Fitting a minibinder to an exposed strand of a DUF2642 protein

An exposed β-strand poses a double chemical problem: its backbone needs hydrogen-bond partners, while the greasy side chains around it need cover from water. This site, on a DUF2642 domain-containing protein from Bacillaceae, adds a rim of acidic residues and a neighbouring N-terminal loop.

Target sequence: MKRAVALRAICCNGGTIPEPVEPPTSPTPLLGTLLTLVNERVTLEISSGIEPTITGVLSFVGTDYVVVVEDDLSVTFVLVSQIETVTPL

Starting binder, 67 residues: GNFTMEIELPSGEIVTVEARANAGTLKVNFSSLSPEQAAEAREIFLRWQRENYEEFRRFIRRARRQQ

Predicted structure:
Amino acid sequence: MKRAVALRAICCNGGTIPEPVEPPTSPTPLLGTLLTLVNERVTLEISSGIEPTITGVLSFVGTDYVVVVEDDLSVTFVLVSQIETVTPL
Amino acid sequence: GNFTMEIELPSGEIVTVEARANAGTLKVNFSSLSPEQAAEAREIFLRWQRENYEEFRRFIRRARRQQ
Repeated sequence: MKRAVALRAICCNGGTIPEPVEPPTSPTPLLGTLLTLVNERVTLEISSGIEPTITGVLSFVGTDYVVVVEDDLSVTFVLVSQIETVTPL
Repeated sequence: GNFTMEIELPSGEIVTVEARANAGTLKVNFSSLSPEQAAEAREIFLRWQRENYEEFRRFIRRARRQQ
């Protein structure tokens, strides 16, 4: 079943968001480690069977997901609940 | 499954990128765009998701459930 999802990102003049994402309210050991590695190159091991590892720059850590910019410059969102390990590079 | 997303560039041009959702991940691929547009669109998208975090997290959770 195909579903087209239209997401419209609009360039805005408030532009620069210089501050890092605020820490989540319920930290776990893994989430605390992820927060220390923002803007670092990492490898994530994922519990999903299709793509078990994701390597790239950890650009954002939220409460539910993280964002990795991979070497091919794809942007990958990974649910924190699916991350088994994080390894700094 | 696969999705497309539209990103509006500062010029007003709307570009389309492909996204792939799996259990627990969503990967957005900018390779269909020229290198210059891809870099611009990626930066706009990353900023948009930070500014619209709550809406985007709901979208990611829905995309995870695509079977």

All structures and binding outcomes here are computed, and none is measured.

At the start, the binder's third strand pairs with the backbone of target Val75 and Phe77, its first strand follows the target's N-terminal loop, and its two helices cover target Phe60, Tyr65 and Phe77. Each variant is made from, and compared with, the best design so far, called the reference.

Does I7K raise, lower or preserve binding? It is predicted to lower it, so the reference stands. Binder Ile7 only grazes target Leu7 and Ala9, and lysine finds no lasting contact. The binder shifts, losing packing at target Val5, Ala9 and Cys11 while gaining some at Tyr65. A charge in place of a hydrocarbon may unsettle the first strand.

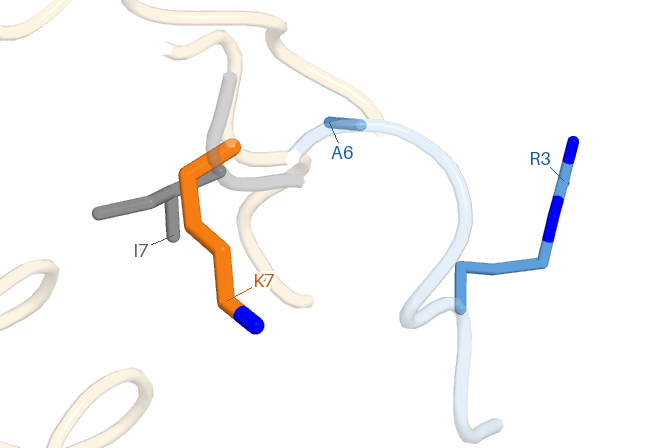
I7K near target Arg3 and Ala6, with the old side chain gray, the new one orange and target residues blue. These views use one predicted model apiece and draw its polar contacts as dashes; the discussion ignores those that don't recur across predictions.

Is binding preserved, improved or reduced following A23S/K27L/F45Y? Greatly reduced, in the prediction, and the variant is dropped. In the reference, binder Ala23 brushes the target, Lys27 pairs with target Glu70, and binder Phe45 rests on target Phe77. The variant cannot be placed reliably, so lost charge pairing and an awkward hydroxyl are only possible explanations.

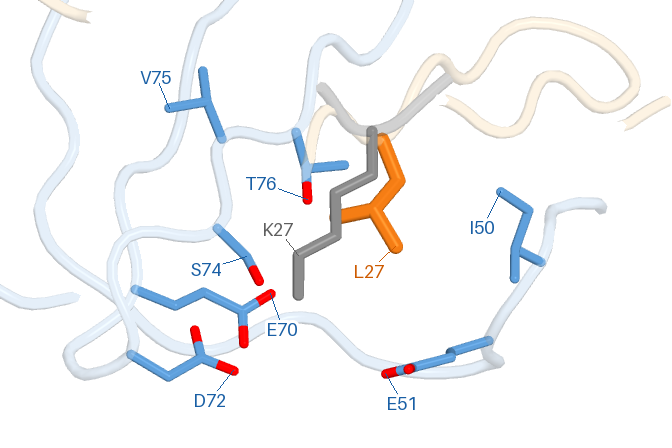
K27L with target Glu70, Asp72 and Ser74.

Is the F56M variant predicted to bind more strongly? Yes, it appears to, and it becomes the reference. In the second helix, Met56 gives up target Leu7 but stays against Tyr65 and Phe77. Binder Phe45 gains target Val75, and binder Trp48 gains target Arg8. Flexible methionine may let its neighbours settle more closely.

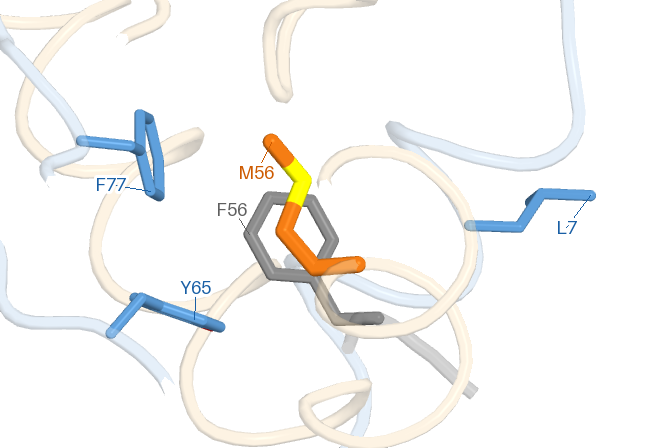
F56M beside target Leu7, Tyr65 and Phe77.

Is F3L/E8R/N22D a weaker or stronger partner? Stronger, as modelled, and all three mutations carry forward. In the reference, first-strand Phe3 and Glu8 lack steady contacts. With the binder repositioned, Leu3 meets target Cys11 and binder Arg8 skims target Ala6. Loop residue Asp22 lies against target Gly49 and hydrogen-bonds to the backbone of Ile50, which asparagine hardly reaches. No single mutation can be credited.

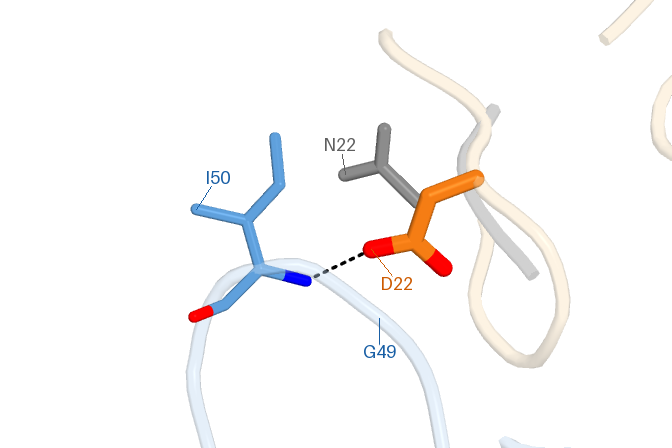
N22D beside target Gly49 and Ile50.

What would you expect R42M to do to binding, if anything? Probably nothing, by the prediction, so Arg42 stays. In the first helix, methionine keeps arginine's contact with target Leu73 but loses Val75. The binder shifts, and new hydrogen bonds to target Asp72, Leu73 and Ser74 may offset the loss of binder Asp22's contacts and a Lys27 salt bridge.

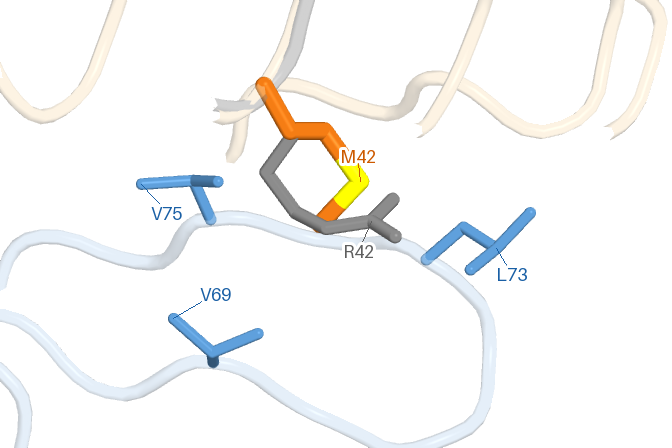
R42M with target Val69, Leu73 and Val75.

Does W48Y make this a weaker binder? Yes, it is predicted to be weaker, and Trp48 stays. From the first helix, tryptophan spans target Val5 and Leu7, whereas tyrosine reaches only Leu7. The broad indole probably suits this nonpolar stretch better than a smaller ring with a polar tip.

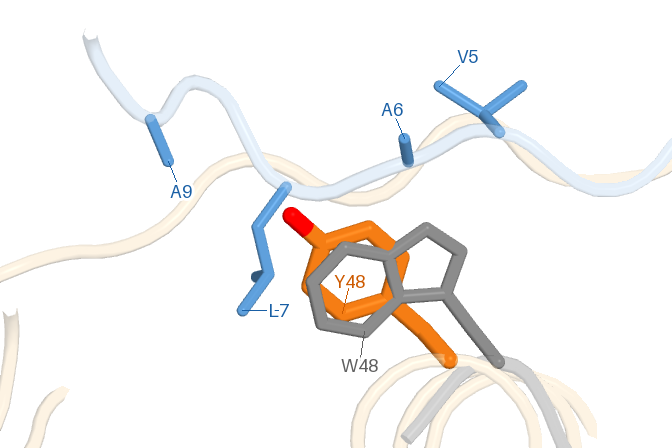
W48Y near target Val5, Leu7 and Ala9.

Does L26F raise, lower or preserve binding? It preserves predicted binding, leaving the reference unchanged. Either third-strand residue contacts target Phe77 through both backbone and side chain. The binder shifts, gaining packing at target Val5 and Ile10 and losing contacts at Gly49, Ile50 and Val78, apparently an even trade.

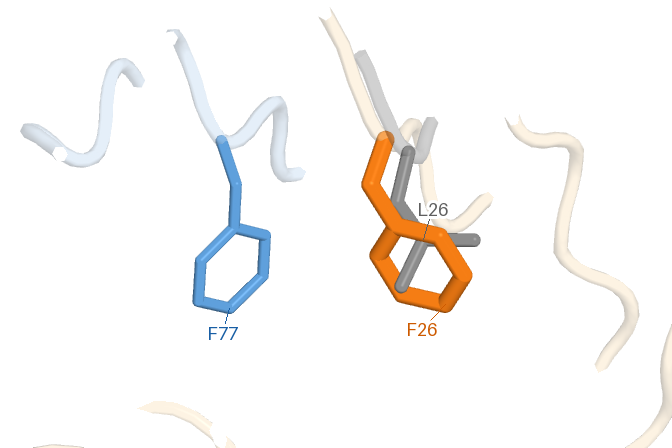
L26F beside target Phe77.

Is binding preserved, improved or reduced following I60L? Reduced, as computed, so Ile60 stays. Both isomers reach from the second helix to target Tyr65 and Phe77, and leucine adds Leu79, while binder Asp22 loses its hydrogen bond. These contacts do not clearly explain the decline, though isoleucine's branching may fit better.

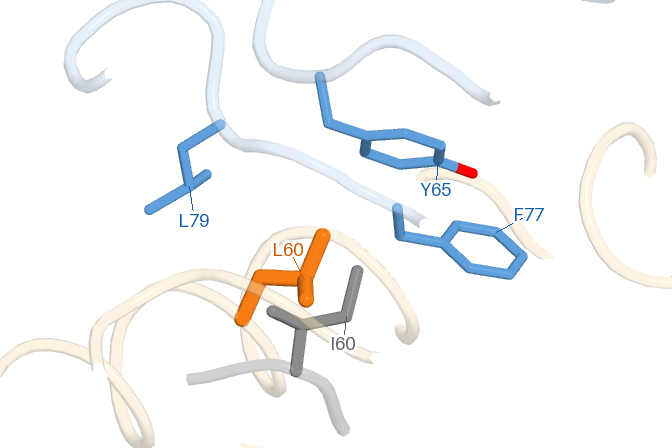
I60L with target Tyr65, Phe77 and Leu79.

Is F45R/Q49T/R64K predicted to bind more strongly? No, it appears far weaker and is discarded. In the reference, binder Phe45 covers target Leu7, Val75 and Phe77, binder Gln49 hydrogen-bonds to target Tyr65, and binder Arg64 meets target Glu22 and Leu79. No dependable complex emerges for the variant. Burying arginine in a greasy patch could be costly, but that mutation is not isolated.

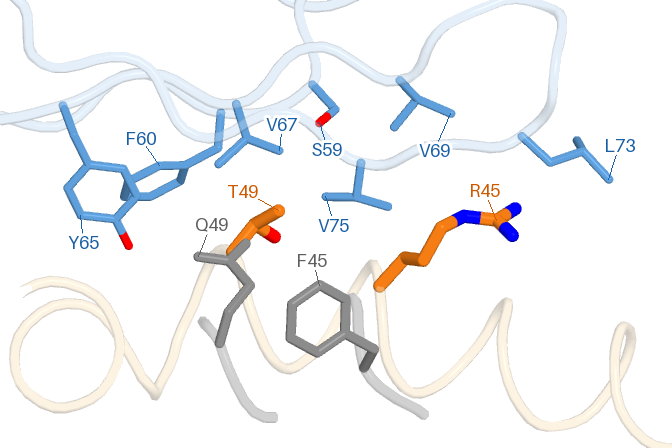
F45R/Q49T near target Phe60, Tyr65 and Val75.

Is Q49N/R61L/Q66N a weaker or stronger partner? Neither, in the prediction, and the reference holds. The shorter amides keep much the same roles: Asn49 retains target Tyr65 and Phe77, though not Phe60, and binder Asn66 retains target Cys11. Binder Leu61 forfeits arginine's salt bridges to target Glu22 and Asp64, suggesting that they are dispensable in this combination.

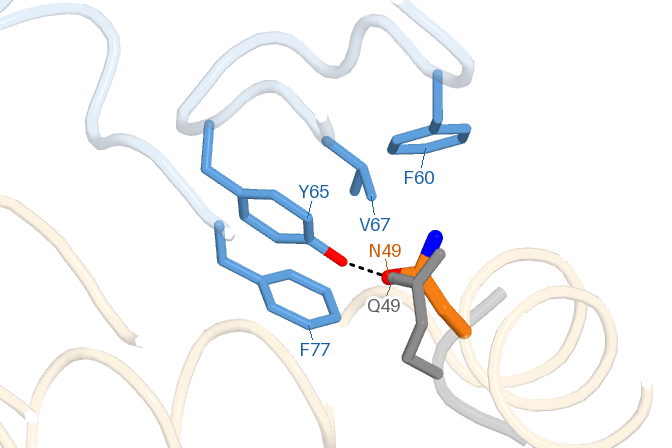
Q49N with target Phe60, Tyr65 and Phe77.

What would you expect R64I to do to binding? Strengthen it, according to the prediction, and this becomes the reference. Near the end of the second helix, Ile64 loses arginine's salt bridge to target Glu22 but still meets Leu79, plausibly a better match for a hydrocarbon. Packing grows at target Leu7, Thr76 and Phe77, although binder Asp22's contacts and Arg57's salt bridge disappear.

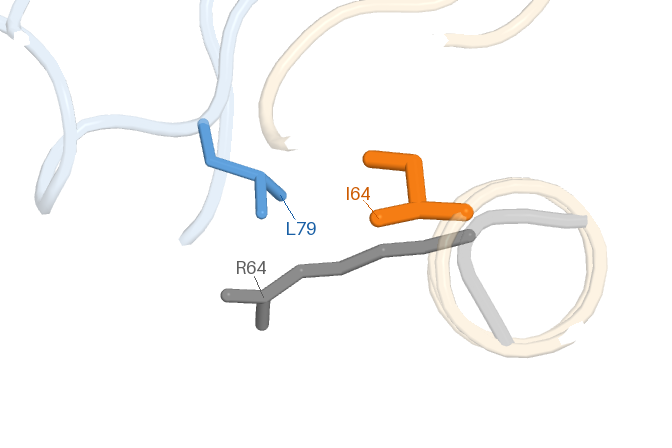
R64I beside target Leu79.

Does T4E/E51H/F59Y make this a weaker binder? Not weaker, just equivalent as modelled, and it is not adopted. Binder position 4 trades a backbone hydrogen bond with target Arg3 for a salt bridge with Lys2. Binder His51 newly reaches target Ile17, while binder Tyr59 lets go of target Val5 and Leu7. Gains and losses may cancel.

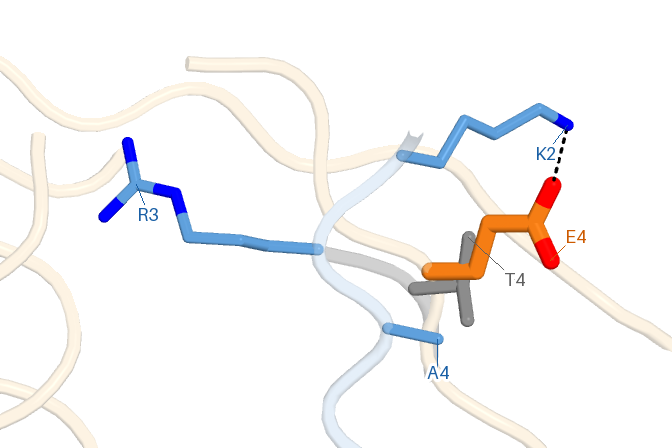
T4E near target Lys2, Arg3 and Ala4.

Does K27R/W48Y/Y53P raise, lower or preserve binding? It sharply lowers predicted binding and is dropped. Binder Arg27 still forms salt bridges and Tyr48 still meets target Leu7. Pro53, however, loses tyrosine's hydrogen bonds to target Thr63 and Asp64 and scarcely reaches Phe60 and Tyr65. That loss at the start of the second helix is a likely cause, though W48Y may contribute.

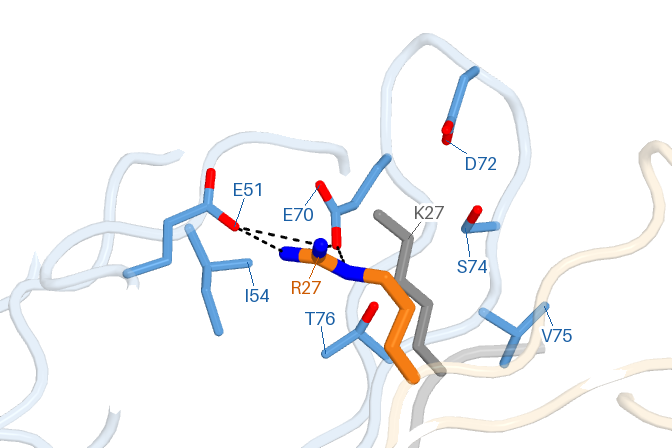
K27R with target Glu51, Glu70 and Asp72.

Is binding preserved, improved or reduced following F30H/F45Y/N52M? Much reduced, as computed, so the reference stands. Binder His30 keeps target Val75 and adds a hydrogen bond to Leu73, binder Tyr45 keeps target Val75 and Phe77, and position 52 remains out of contact. Yet first-helix Arg42, Leu46 and Gln49 lose packing along the target strand. The added hydroxyl may displace that helix, but the other mutations cannot be excluded.

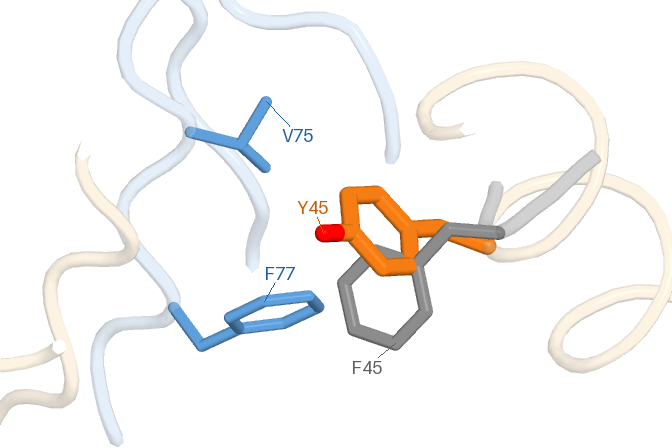
F45Y beside target Val75 and Phe77.

Is K27R alone predicted to bind more strongly? No, it appears comparable, and Lys27 stays. Arginine keeps the salt bridge to target Glu70 and exchanges Asp72 for Glu51, so either positive side chain seems to suit this acidic rim. This points to W48Y, Y53P or both in the earlier triple variant's decline.

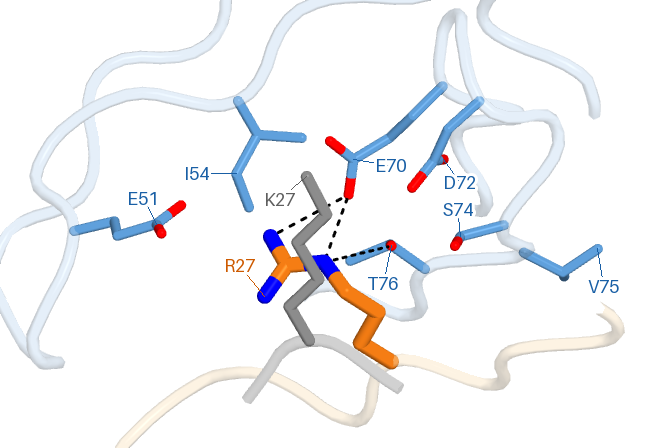
K27R with target Glu51, Glu70, Asp72 and Thr76.

Is F59I a weaker or stronger partner? Apparently neither, in the prediction, so Phe59 stays. Isoleucine in the second helix loses the ring's contacts with target Val5 and Leu7, while binder Asp22 regains target Gly49. As with F59Y, those ring contacts seem to matter little.

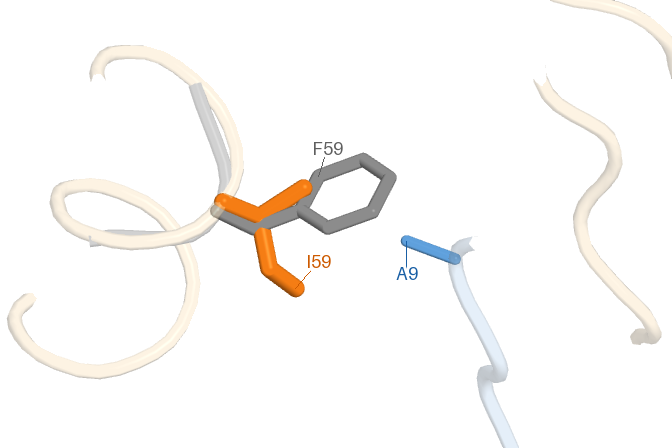
F59I near target Ala9.

What would you expect W48F/Q49N/Y53P to do to binding? Weaken it, by the prediction, and it is not kept. Binder Phe48 holds target Leu7 and adds Ala9, and binder Asn49 keeps the hydrogen bond to target Tyr65. Binder Pro53 makes a backbone hydrogen bond to that same residue but loses tyrosine's packing and its bonds to target Thr63 and Asp64. Proline is again suspect, though not isolated.

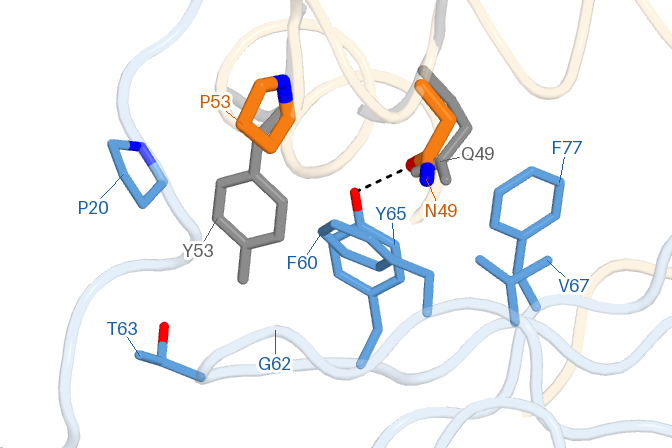
Q49N/Y53P near target Phe60, Thr63, Tyr65 and Phe77.

The best design carries F3L/E8R/N22D/F56M/R64I. Its interface is modelled with confidence, and it is predicted to bind far better than the start.

Its sequence: GNLTMEIRLPSGEIVTVEARADAGTLKVNFSSLSPEQAAEAREIFLRWQRENYEEMRRFIRRAIRQQ

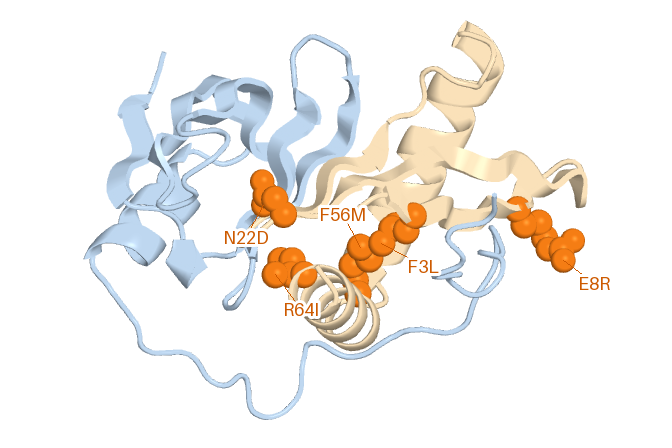
The whole complex, with the target pale blue, the binder pale orange and side chains that differ from the start as orange spheres.

The predictions favor a binder whose Gly24, Leu26 and Val28 pair with the backbone of target Leu79, Phe77 and Val75, with nonpolar side chains covering that strand and nearby Tyr65. Single mutations support methionine at binder position 56, isoleucine at 60 and 64, and tryptophan at 48, facing the target's N-terminal loop. Binder position 26 accepts leucine or phenylalanine, and 27 accepts lysine or arginine opposite the acidic rim.

Combined mutations suggest, less firmly, keeping binder Phe45, an amide at 49 to hydrogen-bond with target Tyr65, and binder Tyr53 for both packing and hydrogen bonds. Binder positions 42 and 59 are more forgiving. The predictions disfavor lysine at 7, tyrosine at 48 and leucine at 60, and they disfavor every combination tried with tyrosine or arginine at 45 or proline at 53.